The target is a bacterial ParE-like toxin domain-containing protein.

Target sequence: MKIRRSASFFKDYKNLPAQIQIRADKQLLSLVENPKHPSLRIKKLRGTDIFEIRVTQGYRLTFKIEKEFLILRRIGTHDLLKQEGRR

Starting nanobody (VHH), numbered sequentially along the chain: EVQLVESGGGVVQPGGSLRLSCAASGFTFSDYTMSWVRQAPGKGPEWVSSIGRDSSSTLYADSVKGRFTISRDNSKNTLYLQMNSLRPEDTALYYCARDMIGEEPENKLVSSQGTLVTVSS

Predicted structure:
């Protein structure tokens, strides 16, 4: 499984607190190695092809799957990511 | 070319200690979160520990908290895992991994081949 990240995702990630970055990295490792692991709390955003996983109680990460790639879209607070399904 | 090479595995009795090292090359080591992962015989990979770029943030699996210590020396491009109070259930192939978020827009999991740790009486 390969990961492709958008420029927006990279900017989001680089601006995160270090403790959140390390938790995101751990969740991405889990997603790649065992995408059905319950700790991911993966869900599909209603009306879209976008998936969300939990990083912490307050932080989420969104992605979509195209062929053999995980396309990382955004990472941030719960409120920031409310906009994901509109575009 | 990105490379990770680990060393330090071996056979040890329960209660013993080992220190694993992971030498990195081909990338800017200080820009990445690094992790240790283990795989016991017949089981899937299990995340063990992660350390942030400046060493100020560390995470541990509950099963190793208080016994294992992750560290890094960015001047030597080296990641470490100090394993104390080893138990038979710690027996596994241990490998280090670089995070999948970096300067390049496409990445894959980069990990070492692993070093075997056997904890046996």
């Amino acid at each position: 499984m390969k990961i492709r990240r958008s420029a927006s995702f990279f900017k989001d990630y680089k601006n995160l607190p270090a403790q959140i970055q390390i938790r995101a990295d751990k969740q991405l490792l889990s997603l790649v190695e065992n995408p059905k692991h319950p700790s991911l709390r993966i869900k599909k955003l209603r009306g879209t092809d976008i998936f969300e996983i939990r990083v912490t109680q307050g932080y989420r990460l969104t992605f979509k799957i195209e062929k053999e790639f995980l396309i990382l879209r955004r990472i941030g607070t719960h409120d920031l990511l409310k906009q994901e399904g509109r575009r | 070319e990105v490379q990770l090479v680990e060393s330090g595995g071996g056979v040890v009795q329960p209660g013993g200690s080992l220190r694993l090292s992971c030498a990195a090359s081909g990338f800017t080591f200080s820009d990445y979160t690094m992790s240790w992962v283990r795989q016991a015989p017949g089981k899937g990979p299990e995340w063990v520990s992660s350390i942030g770029r400046d060493s100020s943030s560390t995470l541990y699996a509950d099963s190793v908290k208080g016994r294992f210590t992750i560290s890094r020396d960015n001047s030597k491009n080296t990641l470490y895992l100090q394993m104390n109070s080893l138990r038979p259930e710690d027996t596994a192939l241990y490998y280090c991994a670089r995070d999948m978020i970096g300067e390049e827009p496409e990445n894959k999991l980069v990990s070492s081949q692993g070093t075997l740790v056997t904890v046996s009486s």

All structures and outcomes described here come from computational prediction, and none from a measurement of binding.

## Trial 1: N107→S

The substitution N107→S, in the binder's CDR3 loop, ranks higher than the starting design and becomes the current lead. Both asparagine and serine form a backbone-to-backbone hydrogen bond with I3, on a strand of the target. That bond does not involve the side chain, so the contacts leave the improvement unexplained.

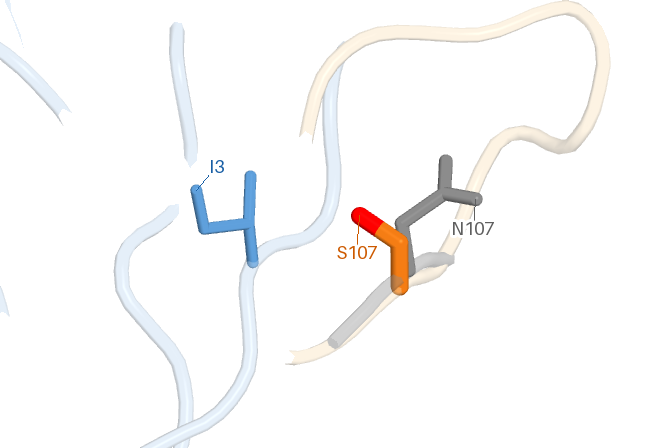
N107→S beside target I3, with the old side chain in gray, the new one in orange and the target in blue. Throughout, dashed lines are the polar contacts of just the one model drawn; the discussion ignores those that don't recur across predictions.

## Trial 2: R53→Y

With R53→Y in CDR2, the design ranks lower, and arginine stays. In the current lead, R53 lies against target Y13 and hydrogen-bonds to it, whereas tyrosine finds no lasting partner. The long, flexible arginine probably reaches a spot that a rigid ring cannot. A new contact elsewhere, between binder A97 and target L29, does not appear to make up for the loss.

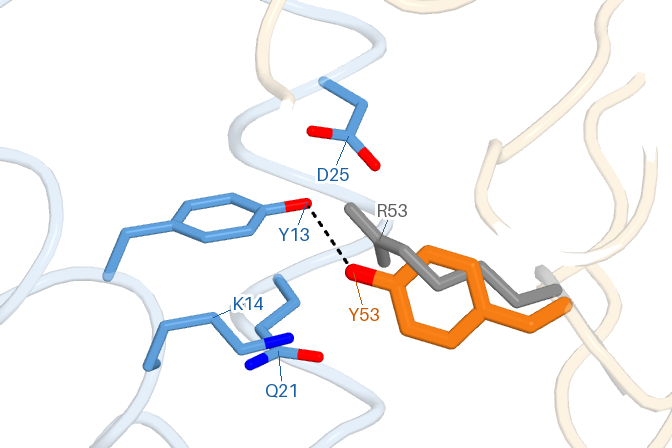
R53→Y with target residues Y13, K14, Q21 and D25.

## Trial 3: G52→Y

The neighboring substitution G52→Y ranks higher and is carried forward. Glycine, having no side chain, only grazes target I22. Tyrosine rests against A18, Q21 and I22 on a target helix and adds a hydrogen bond to Q21. The likely gain is that a broad ring covers helical surface that glycine leaves open.

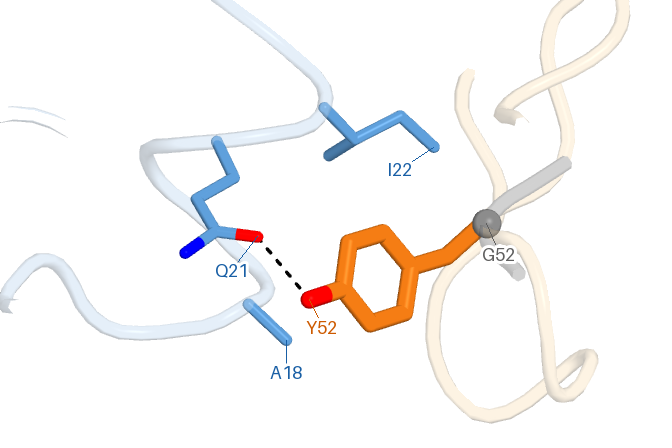
G52→Y with target residues A18, Q21 and I22.

## Trial 4: G102→A

In CDR3, G102→A leaves the ranking about where it is, and the current lead keeps glycine. Either residue hydrogen-bonds to target R5 through its own backbone. There seems to be room for the added methyl group, but it makes no new contact.

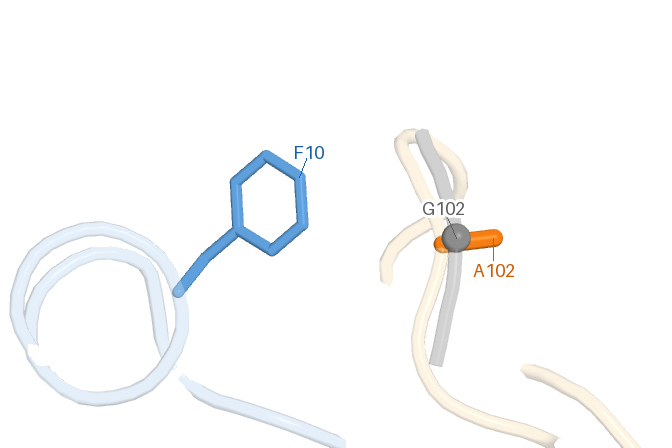
G102→A near target F10.

## Trial 5: L59→W

The variant carrying L59→W, at the far edge of CDR2, ranks far lower and is set aside. Leucine nestles against I22 and R23 on the target helix. With tryptophan, the binder cannot be placed reliably on the target, so there are no new contacts to read. One plausible cause is that the large indole ring does not fit a space suited to leucine.

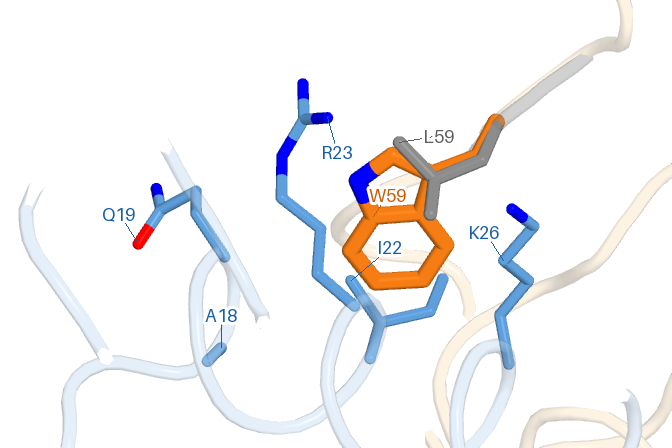
L59→W laid onto the earlier design's pose, with target A18, Q19, I22, R23 and K26.

## Trial 6: E103→D

Shortening a CDR3 side chain by E103→D gives a design that ranks about level with the current lead, and glutamate is retained. Aspartate preserves the backbone hydrogen bond to target R5 but gives up glutamate's contact with target F10. That contact appears to contribute little.

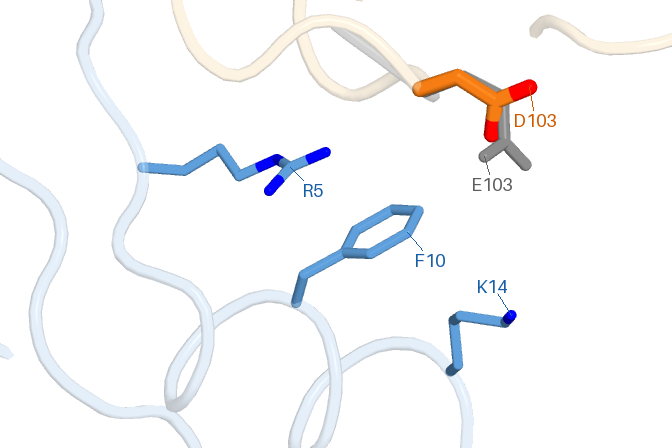
E103→D with target residues R5, F10 and K14.

## Trial 7: Y52→S and M100→L

Made together, Y52→S in CDR2 and M100→L in CDR3 rank lower, and neither is kept. Serine merely brushes target I22, losing the ring's coverage of the helix and the hydrogen bond to Q21. Leucine meets the same hydrophobic target residues as methionine, namely I3, L28 and V32, while binder L109 parts from target L29. The contacts point to position 52 as the likelier cause, although the pair does not separate the two effects.

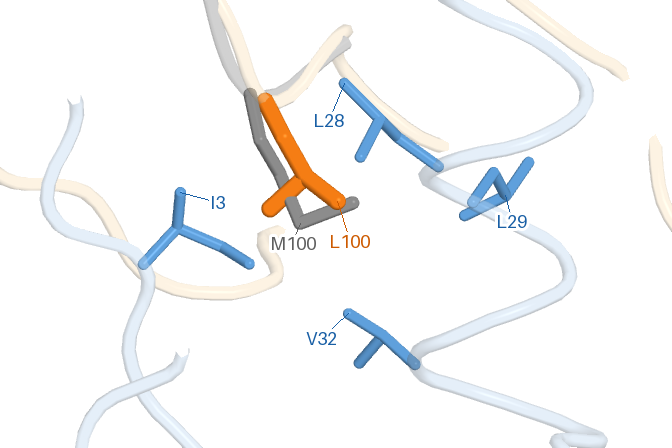
M100→L with target residues I3, L28, L29 and V32.

## Trial 8: S107→T

The ranking hardly moves with S107→T, so serine remains. Threonine makes the same main-chain hydrogen bond with target I3, and binder L109 loses its contact with target L29 at no evident cost. Asparagine, serine and threonine all support this backbone pairing, which therefore cannot explain why the smaller two fare better.

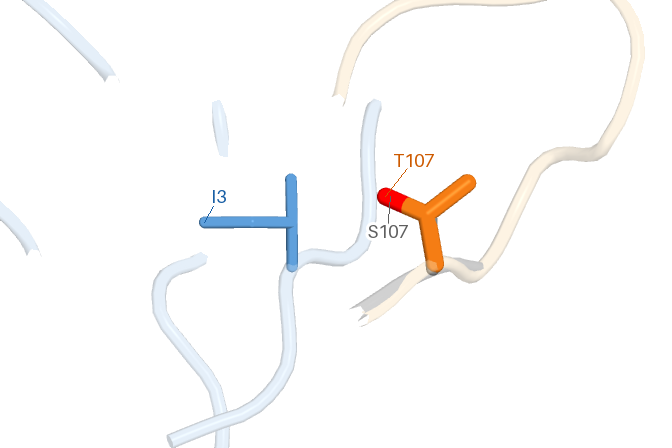
S107→T beside target I3.

## Trial 9: Y52→F

Y52→F, which removes only a hydroxyl group, ranks about the same as the current lead and is not adopted. Phenylalanine still covers target A18, Q21 and I22. It cannot hydrogen-bond to Q21, but binder R53 now does. The ring thus seems to supply most of the benefit at position 52, with the caveat that R53 may be compensating for the missing hydroxyl.

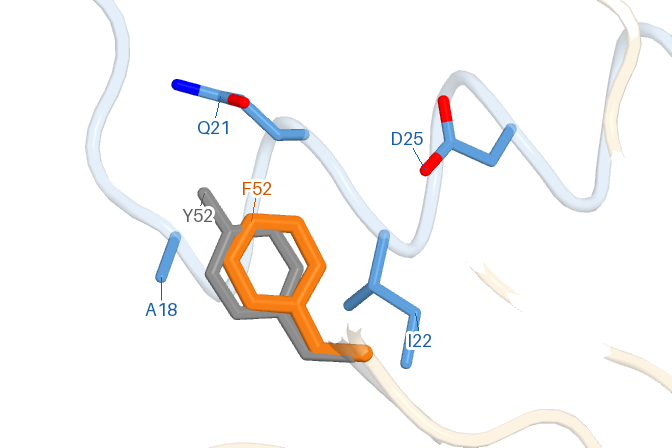
Y52→F with target residues A18, Q21, I22 and D25.

## Trial 10: S35→T and L59→F

Combining S35→T, at the end of CDR1, with L59→F gives a design that ranks far lower, and both are dropped. In the current lead, S35 just reaches target L29, and L59 sits against target I22 and R23. The variant has no dependable predicted arrangement on the target. A second aromatic residue faring badly at position 59 suggests limited room there, but threonine's extra methyl group could also be responsible.

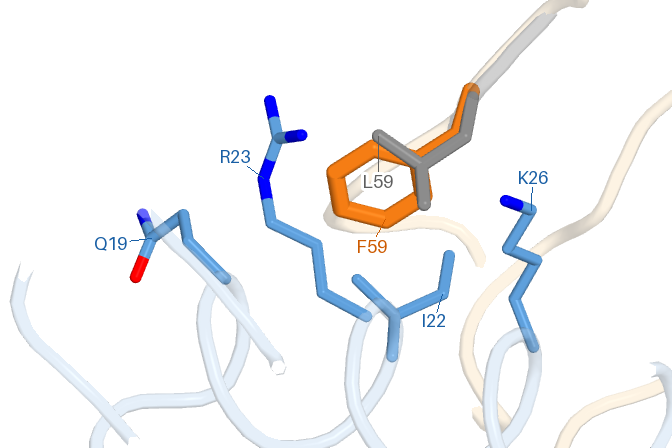
L59→F laid onto the earlier design's pose, with target Q19, I22, R23 and K26.

## Trial 11: E106→D

The CDR3 substitution E106→D makes no appreciable difference to the ranking, and the current lead stands. Both acids lie against target R4 and F69 and form a salt bridge with R4. The site apparently accepts either length, perhaps because the flexible arginine can follow the carboxylate. Since both residues are negative, the trial does not show how much the charge itself matters.

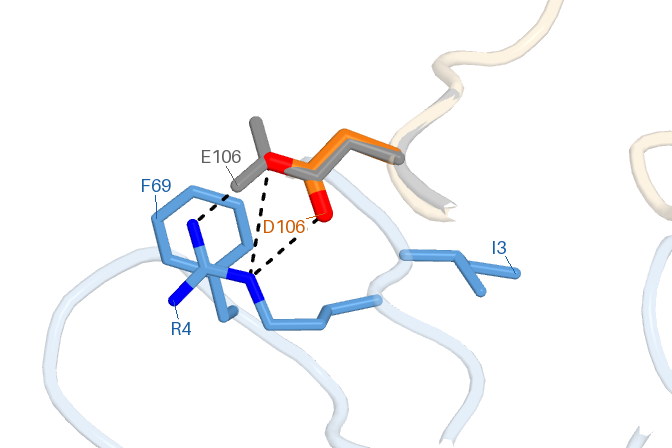
E106→D with target residues I3, R4 and F69.

## Trial 12: S57→V

With S57→V in CDR2, the design ranks on a par with the current lead, which keeps serine. Serine touches target I22, whereas valine extends to A18 and Q19 as well, and binder T33 also gains contact with I22. The wider contact brings no clear benefit, and the structure offers no obvious reason why.

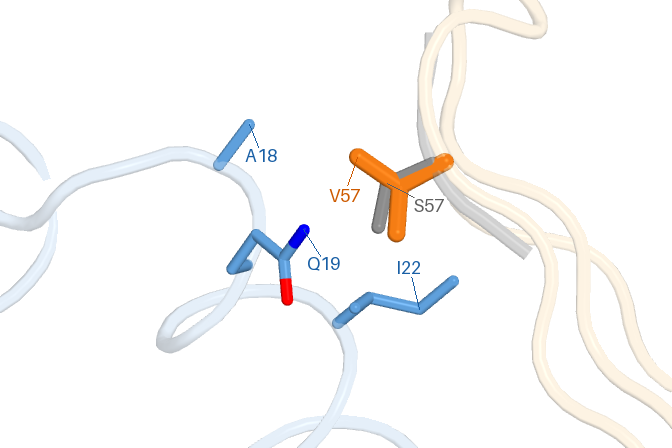
S57→V with target residues A18, Q19 and I22.

## Trial 13: Y52→S and E103→D

The pair Y52→S and E103→D ranks lower and is discarded. Serine again gives up target A18 and Q21 and scarcely reaches I22. Aspartate holds its backbone bond to target R5 but leaves F10. Nearby, binder I101 also loses target F10, and binder G102 loses its bond to R5. Because E103→D alone is neutral in trial 6, the missing ring is the probable cause, though the looser CDR3 contacts may add to it.

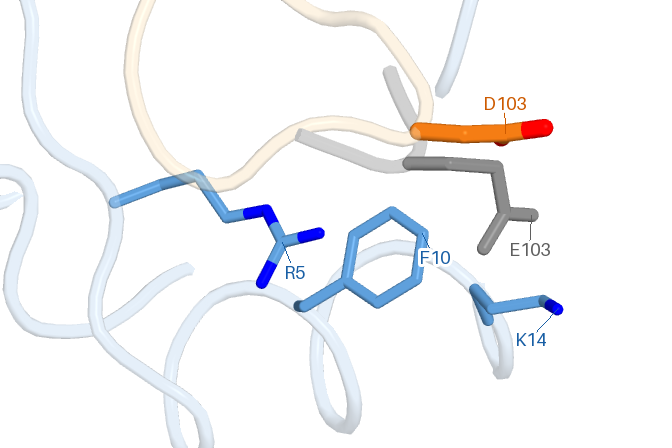
E103→D in the double variant, with target R5, F10 and K14.

## Trial 14: D99→R and G102→T

Two CDR3 substitutions, D99→R and G102→T, together rank higher, and both enter the current lead. D99 holds a negative charge close to another on target D25. Arginine puts a positive charge against D25 instead, and also reaches target Y13, leaning on it and forming a hydrogen bond. Threonine keeps glycine's backbone bond to target R5.

The gain comes even though binder E103 loses target F10 and binder L109 loses target L29 and V32. Relief of charge repulsion and the new bond to Y13 offer a reasonable explanation, but the share of each substitution is not isolated.

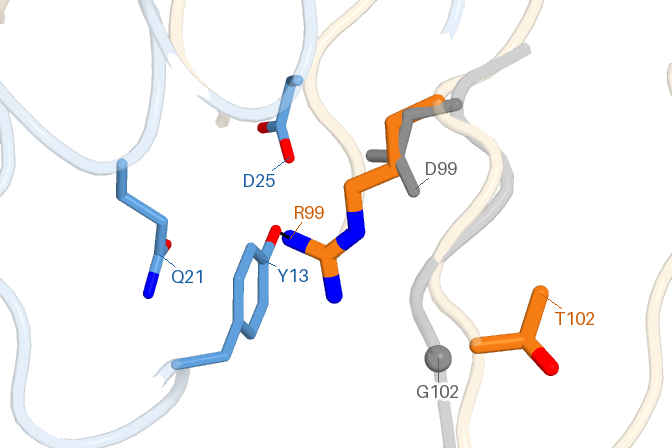
D99→R and G102→T with target residues Y13, Q21 and D25.

## Trial 15: S35→E

On its own, S35→E ranks far lower, so serine is kept. The small serine makes only glancing contact with target L29, and with glutamate the prediction no longer settles on a trustworthy complex. A longer, charged side chain may be hard to bury beside that leucine, and it may also be repelled by target D25. A tight space here would be consistent with trial 10 as well.

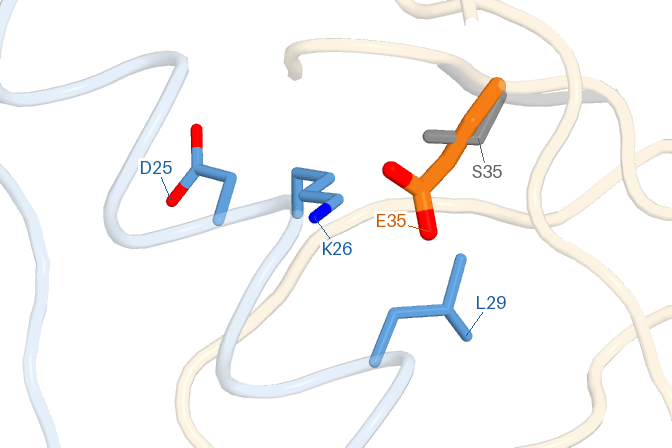
S35→E laid onto the earlier design's pose, with target D25, K26 and L29.

## Trial 16: I101→V and E104→R

When I101→V and E104→R are combined in CDR3, the design ranks far lower, and neither is carried forward. I101 sits among target F9, F10, Y13 and L28, while E104 only skims target R5. The variant's position on the target is too uncertain to assign contacts. Valine may underfill the largely aromatic pocket, or the new arginine may repel R5, and the trial cannot distinguish these possibilities.

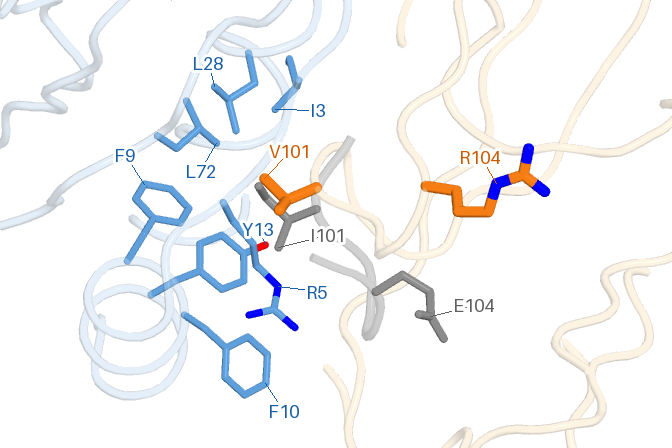
I101→V and E104→R laid onto the earlier design's pose, with target I3, R5, F9, F10, Y13, L28 and L72.

## Trial 17: Y52→S and R99→D

The design with Y52→S and R99→D ranks far lower, leaving the current lead unchanged. Serine retains just a trace of contact with target I22, and aspartate abandons target Y13 and restores the like-charge pairing with D25. The backbone bond to target R5 shifts from binder T102 to I101, and binder V37 gains contact with target L29. The fall is larger than in the other trials containing Y52→S, which suggests that R99 matters in its own right, although the backgrounds differ.

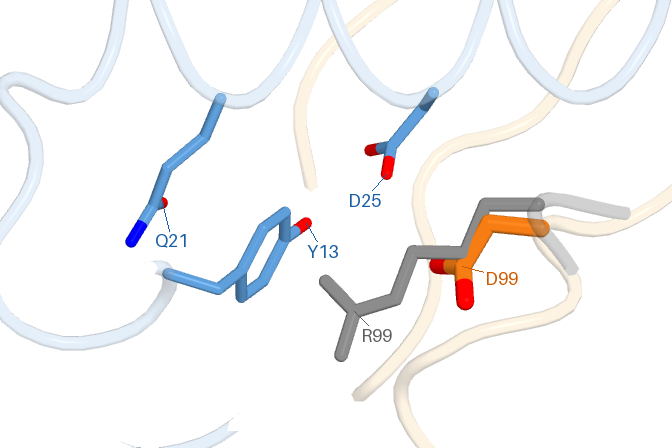
R99→D with target residues Y13, Q21 and D25.

## The final design

The best design overall is the one from trial 14. It carries G52→Y, D99→R, G102→T and N107→S, ranks far higher than the start, and has a confidently predicted interface.

Final sequence: EVQLVESGGGVVQPGGSLRLSCAASGFTFSDYTMSWVRQAPGKGPEWVSSIYRDSSSTLYADSVKGRFTISRDNSKNTLYLQMNSLRPEDTALYYCARRMITEEPESKLVSSQGTLVTVSS

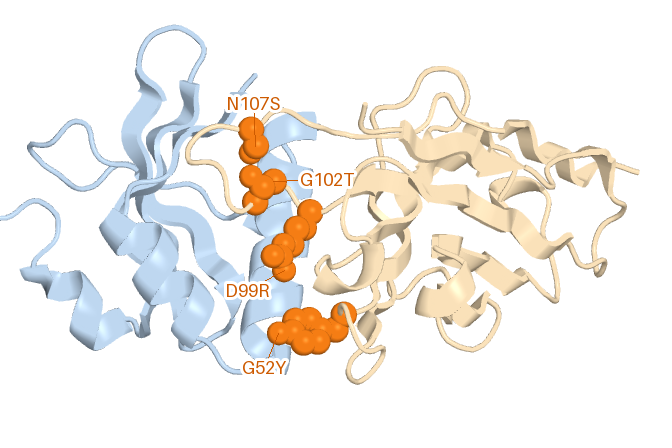
The whole final complex, with the target in pale blue, the binder in pale orange and the side chains that differ from the start as orange spheres.

## What this target wants from a binder

Along the target helix bearing A18, Q21, I22 and D25, the predictions favor an aromatic ring at binder position 52, where tyrosine and phenylalanine serve about equally. They favor arginine over tyrosine at 53 and, on the evidence of paired substitutions, arginine over aspartate at 99, facing target Y13 and D25. Binder T33, P45, W47, S50 and Y95 also meet this helical surface, but their preferences are untested.

In CDR3, the modelled interface rests on hydrophobic side chains: M100 against target I3, L28 and V32, and I101 among target F9, F10, Y13 and L28. An acid of either length at 106 pairs with target R4. Binder positions 102, 103, 105 and 107 hold the target strand at R5 and I3 through their backbones. Conservative substitutions are tolerated at 102 and 103, and serine or threonine is preferred at 107.

The predictions disfavor a very small residue at 52, an acid facing target D25, tryptophan at 59 and glutamate at 35. The pairs S35→T with L59→F and I101→V with E104→R also rank far lower, so the cautious choice is to keep S35, L59, I101 and E104.